# Reading a Helix-and-Loop Surface: A Nanobody Against a Response Regulator

The target is a response regulator from an Acidobacteriota bacterium, a member of a family of bacterial signalling proteins. The site considered here poses a mixed chemical problem. Two helical stretches offer small or greasy side chains (T109, M110, A133, A136, L137, V140), while polar groups such as Q113, E129 and N118, along with exposed loop backbone, interrupt them. A binder must cover the nonpolar patches without leaving the polar groups unsatisfied.

The binder is a nanobody, whose three variable loops (CDR1, CDR2 and CDR3) do most of the touching. Residues in both chains are numbered sequentially along the sequences shown, not by an antibody scheme. Structures and outcomes alike were computed: "stronger" and "weaker" here reflect predicted interface scores, not measured affinities. Each swap was tried on the current lead, the best design up to that step.

Target sequence: MGLRPSGCLLGRRRGSSVMERPTVLLVEDNRLLRWCVSCALNSGGCSVLAPETVEEALRLMPGQKFNVLVTDCRLTDGHDGFEILARIREQYPQISSILISAESDPQLTMRAQQAGFNVIIEKPCPVAEIVGAVHALAGVTP

Starting nanobody, the first lead: QVQLVESGGGLVQPGRSLRLSCAASGYTIKYLIMAWYRQAPGKQRELVASITSKGRANYADSVKGRFTISRDNGKNTVYLQMNSLKPEDTAVYYCNVINTNYWGQGTQVTVSS

Here is the predicted structure of the unmutated complex.
Amino acid sequence: MGLRPSGCLLGRRRGSSVMERPTVLLVEDNRLLRWCVSCALNSGGCSVLAPETVEEALRLMPGQKFNVLVTDCRLTDGHDGFEILARIREQYPQISSILISAESDPQLTMRAQQAGFNVIIEKPCPVAEIVGAVHALAGVTP
Amino acid sequence: QVQLVESGGGLVQPGRSLRLSCAASGYTIKYLIMAWYRQAPGKQRELVASITSKGRANYADSVKGRFTISRDNGKNTVYLQMNSLKPEDTAVYYCNVINTNYWGQGTQVTVSS
């Protein structure tokens, strides 16, 4: 393998600042996309937990504080991002959330707003859009 | 922190138009779903319109076809064009980052003969 996937994997020194690094729960079951988004988020100054399954995501929630949920709308195991948000909000009712979707119909926007999502990002999208959205949300929510 | 400042309200006759503006500062709104709400005296605040980062808009049934939400990310500003105003549209109008506690001060719209 002569080339890395997009999103160069650079070690970022942990820096203390007045503002803590946003902690992101990333629920994406596509392995390559999960890796690329995680890399971009880390390089962009976030701490990322990217479980491979919904069950692992639910197991990781106790004892940790997440600022932002980033979830795919549809997951290959039959779960969807709406179910994930609902489950996570049982523990973190104030969590900020981003829905990533290949679907673009107007009813998705309404459903996402009613479910409590703050951002909808339509695929395909640059990874920088996800990183930018995470930082915007971390700035407006505790 | 995000600050949201609404402007453009006023007293107008039924059938006329107003354009509301919401200027954001502190953070960029370009990734966020932005919304307009209104609150009439003695009533709960209600969603009027929302717009995604890519410009997809949704409207309450009561304003559909008369109001248009739009955004100018370069100016970090959201707009609500209100046409064919009715007395029932009388309210304080608020701008909001959807599903957050970040609200503007509101701007009064009064539609009266």

## 1. I98Y

The first swap replaced I98, in CDR3, with tyrosine. With I98Y aboard, the nanobody's affinity for the target was predicted to fall sharply, so the lead stayed unchanged. I98 had rested against target N118 and made a hydrogen bond to it through its own backbone. For Y98 the model gave no placement that could be trusted, so its contacts cannot be described. The larger, aromatic side chain may simply have been too bulky here.

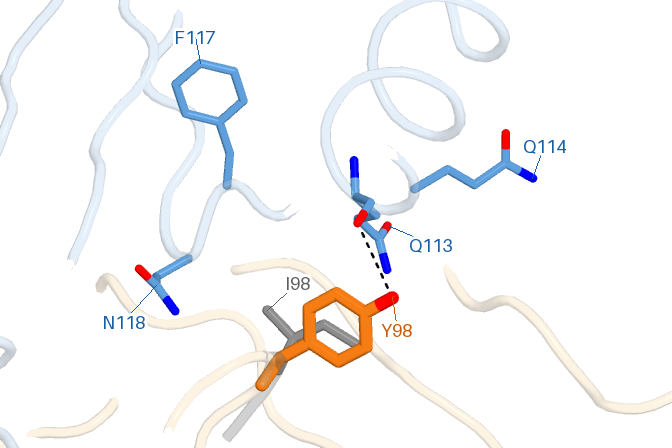
Close-up of I98Y, with the old side chain in gray, the new one in orange and target residues Q113, Q114, F117 and N118 in blue. Only one of the repeated predictions is pictured each time, with dashes for its possible hydrogen bonds; a bond that most other predictions lack is treated as absent in the text.

## 2. R56S

R56, in CDR2, was exchanged for serine. In the presence of R56S, predicted binding appeared essentially unaffected, and the lead was kept. The arginine had hydrogen-bonded to the backbone of target S104 and formed a salt bridge with E122. S56 held no lasting contact, although the neighbouring binder residue N58 now touched M110. The arginine's polar contacts therefore seemed to contribute little to the prediction, perhaps because a charged side chain near solvent gains little from them.

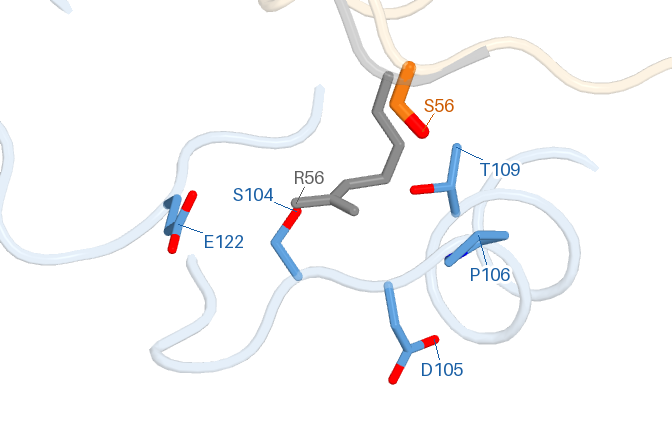
Close-up of R56S, with target residues S104, D105, P106, T109 and E122.

## 3. N99D

N99, in CDR3, became aspartate. Built from the current lead, the N99D variant was predicted to be a much weaker binder, and it was set aside. The N99 side chain had hydrogen-bonded to the backbone of target Q113, G116 and F117, while its own backbone bonded to N118. No reliable placement emerged for D99. Aspartate is close to asparagine in size but carries a negative charge, which was probably the unwelcome difference.

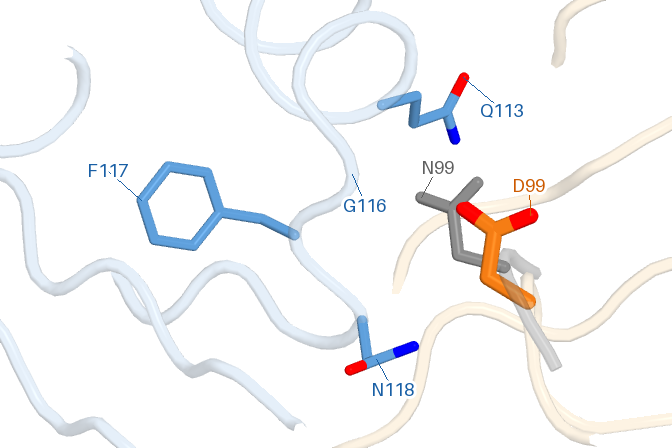
Close-up of N99D, with target residues Q113, G116, F117 and N118.

## 4. N99M

The same asparagine was next replaced with methionine. Should the nanobody carry N99M, its affinity was predicted to drop by a wide margin; the lead did not change. Again the model offered no dependable placement, so the fate of the contacts with Q113, G116, F117 and N118 is unknown. Methionine's side chain is nonpolar and cannot replace the hydrogen bonds of asparagine, a likely reason for the loss.

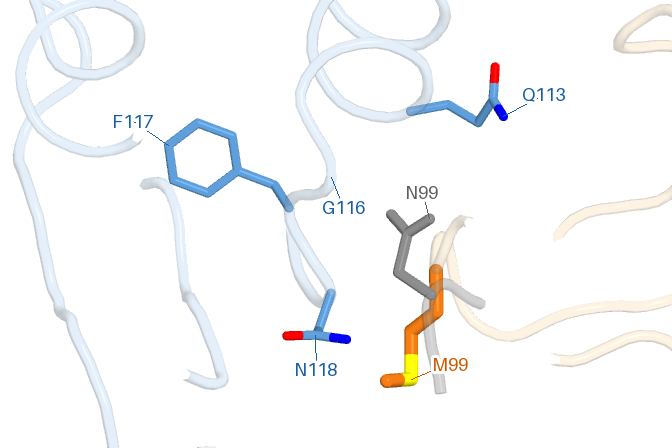
Close-up of N99M, with target residues Q113, G116, F117 and N118.

## 5. I33L

I33, in CDR1, was swapped for leucine, an isomer of the same size. With I33L in place, predicted binding appeared diminished, and the lead stood. I33 had nestled among target Q113, N118, V119 and I120, with a backbone-to-backbone hydrogen bond to N118. L33 kept only the packing against N118 and I120. Elsewhere, binder T52 lost T109 and I98 lost its packing on N118, while N58 gained M110. The difference in side-chain shape, rather than greasiness, is the probable cause.

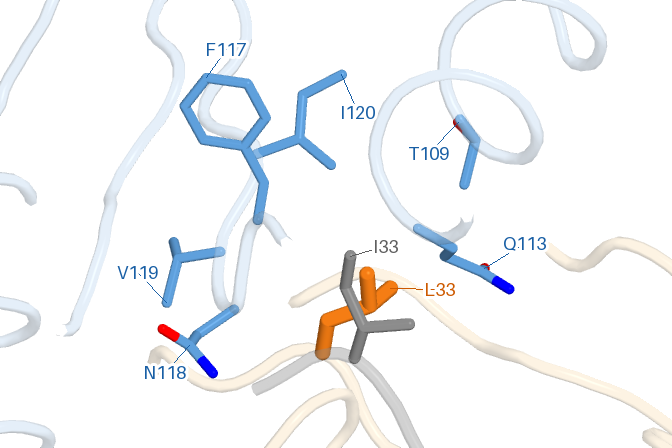
Close-up of I33L, with target residues T109, Q113, F117, N118, V119 and I120.

## 6. N58L

N58, in CDR2, was replaced with leucine. The N58L variant, built from the current lead, was predicted to be the stronger binder and became the new lead. N58 had only grazed target T109, M110 and Q113; L58 settled against T109 and M110. Binder R56 also moved, giving up its salt bridge with E122 for contacts with D105 and P106, and T52 let go of T109. A nonpolar side chain plausibly suits the neighbourhood of M110 better than an amide.

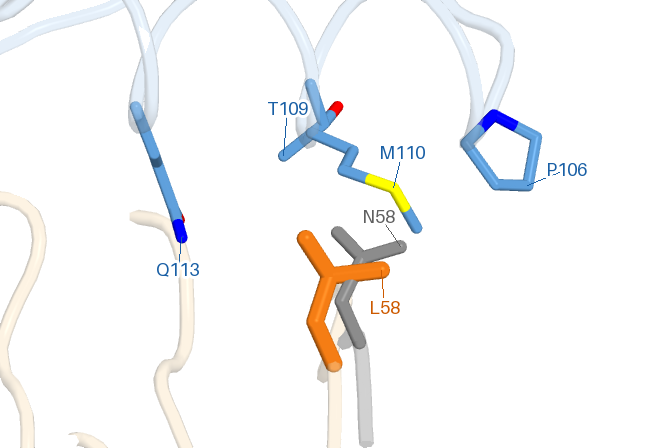
Close-up of N58L, with target residues P106, T109, M110 and Q113.

## 7. S50V

With L58 now carried forward, S50 in CDR2 was changed to valine. A nanobody bearing S50V was predicted to lose a great deal of affinity, and the lead was retained. S50 had hydrogen-bonded to the side chain of target Q113. V50 made no lasting contact, and I33 lost its own touch on Q113, though T52 gained T109. Valine's nonpolar side chain cannot make that hydrogen bond, which probably left Q113 poorly satisfied.

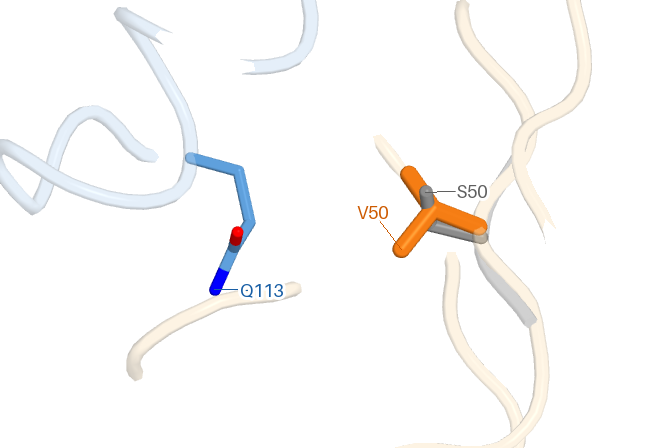
Close-up of S50V, with target residue Q113.

## 8. V97I

V97, in CDR3, was extended to isoleucine. In the presence of V97I, predicted binding appeared about the same, and the lead was left alone. V97 had made only glancing contact with target V140, and I97 made none that lasted. Binder R56 meanwhile traded its contact with P106 for a salt bridge with E122. One extra carbon on an already marginal side chain apparently had little to act on.

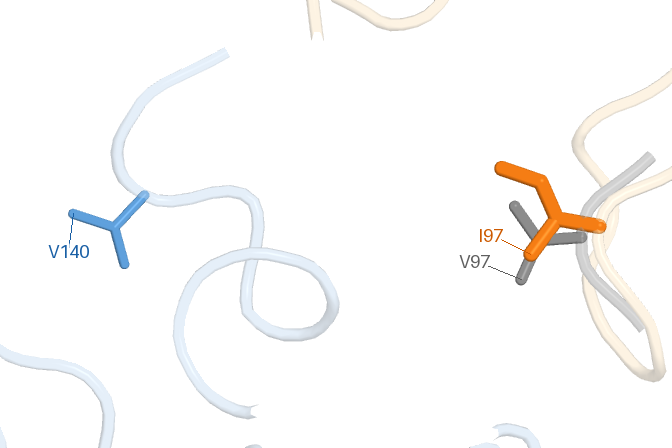
Close-up of V97I, with target residue V140.

## 9. T100I

T100, also in CDR3, was swapped for isoleucine. Relative to the lead it was built from, the T100I variant was predicted to be the stronger binder, and it took over as lead. T100 had hardly met target N118, whereas I100 lay against V140. The gain came despite the loss of the backbone hydrogen bond from binder N99 to N118. Pairing one nonpolar side chain with another is the likely benefit.

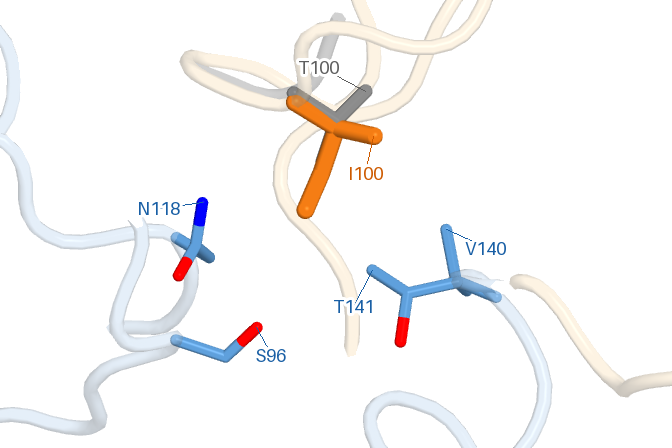
Close-up of T100I, with target residues S96, N118, V140 and T141.

## 10. I98V

On the lead now carrying L58 and I100, I98 was trimmed to valine. Should the nanobody carry I98V, its affinity was predicted to hold steady; the lead remained. Both side chains packed against target Q113 and N118, and both residues kept the backbone hydrogen bond to N118. Valine is slightly smaller but similarly nonpolar, which fits the unchanged result.

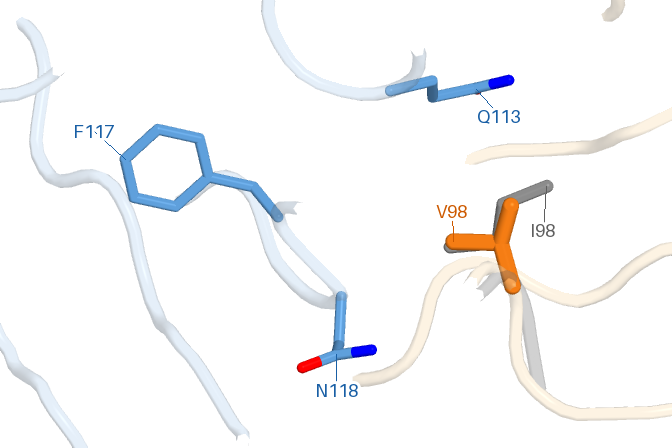
Close-up of I98V, with target residues Q113, F117 and N118.

## 11. S53R

S53, in CDR2, was replaced with arginine. With S53R present, predicted binding appeared greatly diminished, and the swap was not kept. S53 had merely brushed target I120. R53 gained hydrogen bonds to E122 and the backbone of P124, but the whole nanobody shifted: Y31 moved from G132 to E122, C125 and P126, and V2 and Y27 lost contacts with G139 and V140. The new contacts do not themselves explain the drop; a long, charged side chain may not have fitted the original arrangement.

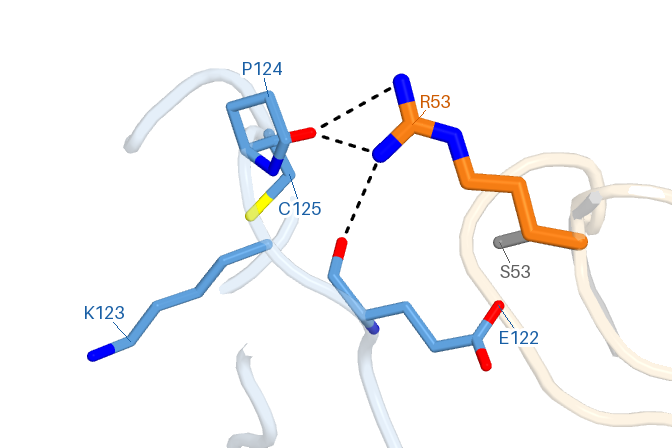
Close-up of S53R, with the old binder laid onto the new pose and target residues E122, K123, P124 and C125.

## 12. N99S

N99 was revisited, this time with serine. The N99S variant of the current lead was predicted to be the weaker binder, and the lead held. N99 had hydrogen-bonded to the backbone of target Q113 and F117 and packed on G116. S99 kept only the packing. Serine is polar but shorter, so it probably could not serve the same backbone groups.

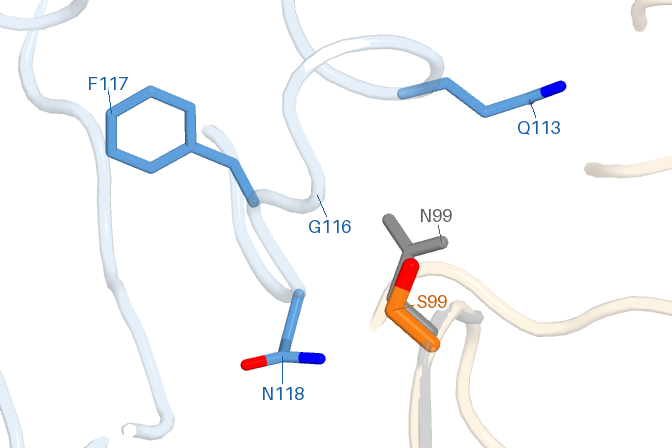
Close-up of N99S, with target residues Q113, G116, F117 and N118.

## 13. Y31H

Y31, in CDR1, was changed to histidine. If the nanobody carried Y31H, its affinity was predicted to fall steeply, and the lead was unchanged. Y31 had packed on target E129, G132 and A133. In the model with H31 the nanobody adopted a different pose, in which the histidine hydrogen-bonded to E122, E129 and the backbone of P124 and touched C125 and P126. Those added contacts leave the fall unexplained, though the loss of tyrosine's larger aromatic surface may have mattered.

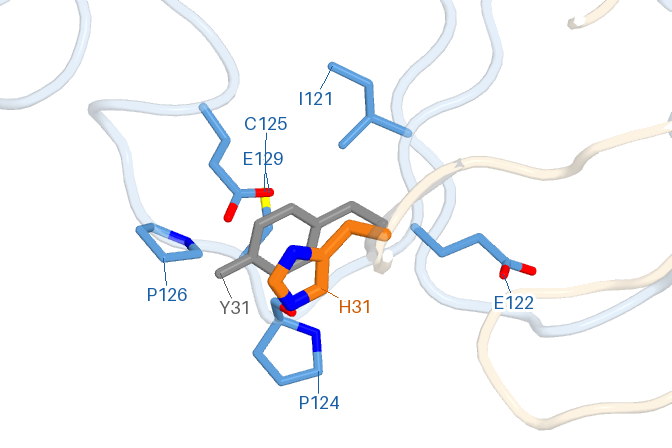
Close-up of Y31H, with the old binder laid onto the new pose and target residues I121, E122, P124, C125, P126 and E129.

## 14. N101E

N101, in CDR3, became glutamate. In the presence of N101E, predicted binding appeared unaffected, and the lead continued as before. Both N101 and E101 only skimmed target Q94. With so little contact on either side of the swap, the added negative charge probably had no close partner to help or offend.

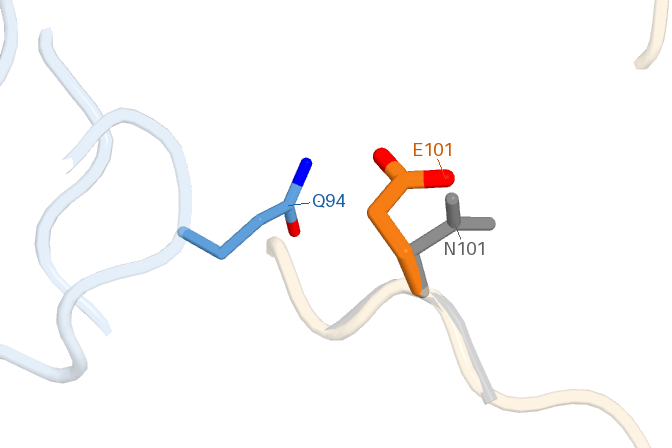
Close-up of N101E, with target residue Q94.

## 15. Y27N

Y27, in CDR1, was exchanged for asparagine. Set against the lead from which it was built, the Y27N variant was predicted to be the stronger binder and replaced it. Y27 had packed on target V140; the N27 side chain instead hydrogen-bonded to the backbone of A136. Binder V2 also exchanged its packing on G139 for a backbone-to-backbone hydrogen bond with the same residue. A small polar side chain seems to suit this exposed backbone.

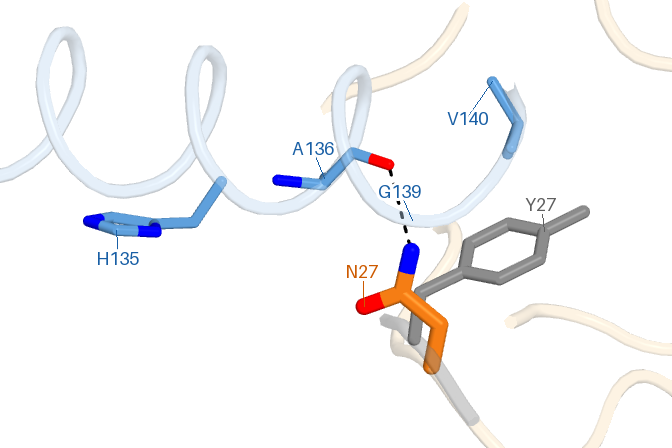
Close-up of Y27N, with target residues H135, A136, G139 and V140.

## 16. R56F

With N27, L58 and I100 all in the lead, R56 was replaced with phenylalanine. Should the nanobody carry R56F, its affinity was predicted to stay about level, and the lead was kept. R56 had hydrogen-bonded to the backbone of target S104 and packed on D105, P106 and T109. F56 gave up the hydrogen bond but still packed on P106 and T109. Nonpolar contact may have offset the lost polar one.

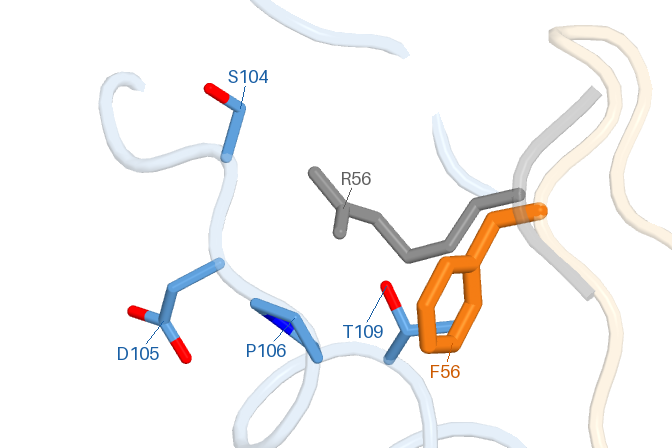
Close-up of R56F, with target residues S104, D105, P106 and T109.

## 17. Y102V

Y102, late in CDR3, was cut down to valine. With Y102V in place, predicted binding appeared unchanged, and the lead stood. Y102 had packed on target P142, and V102 did the same. A modest nonpolar side chain was evidently enough for this contact in the model.

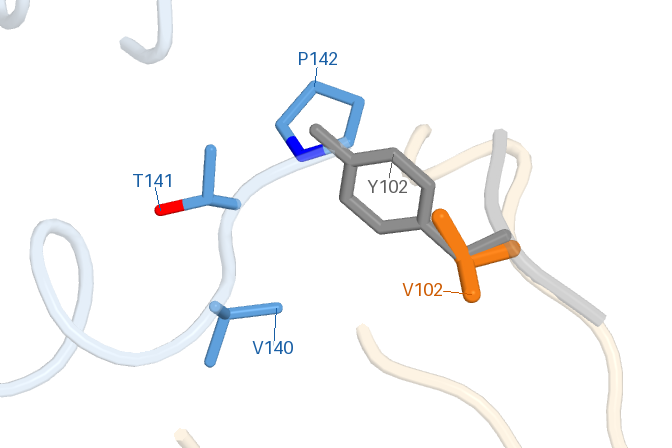
Close-up of Y102V, with target residues V140, T141 and P142.

## What this target wants from a binder

The best design was the lead from step 15, carrying Y27N, N58L and T100I. It was predicted to be far better than the starting nanobody.

Final nanobody: QVQLVESGGGLVQPGRSLRLSCAASGNTIKYLIMAWYRQAPGKQRELVASITSKGRALYADSVKGRFTISRDNGKNTVYLQMNSLKPEDTAVYYCNVININYWGQGTQVTVSS

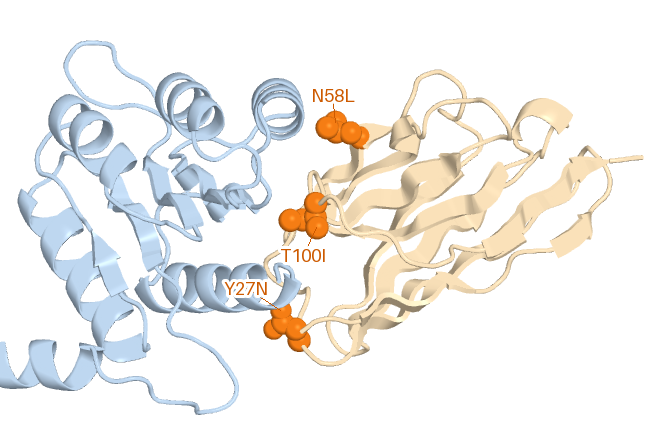
The whole final complex, with the target in pale blue, the binder in pale orange and the side chains that differ from the start as orange spheres.

The predictions favor a polar core with nonpolar flanks. At the core, binder position 99 needs asparagine: aspartate, methionine and serine all fell short, so neither polarity nor size alone suffices. Position 50 favors serine, which can hydrogen-bond to target Q113, over nonpolar valine. Beside them, position 33 prefers isoleucine to leucine, and position 98 accepts isoleucine or valine but not tyrosine.

At the flanks, leucine at 58 suits T109 and M110, and isoleucine at 100 suits V140. Nonpolar is not a universal remedy, however: at 27, asparagine reaching the backbone of A136 was preferred to tyrosine. Each of these three swaps also came with shifts in neighbouring contacts, so the side chain's own contact may not be the whole cause.

Tyrosine at 31 is worth keeping, and a long, charged arginine at 53 is best avoided; both swaps there moved the nanobody and were predicted to cost much, despite new hydrogen bonds. More contacts do not guarantee a better prediction. Positions 56, 97, 101 and 102 tolerated the changes tried, which makes them reasonable places to adjust other properties. Whether any of these designs binds in reality remains untested.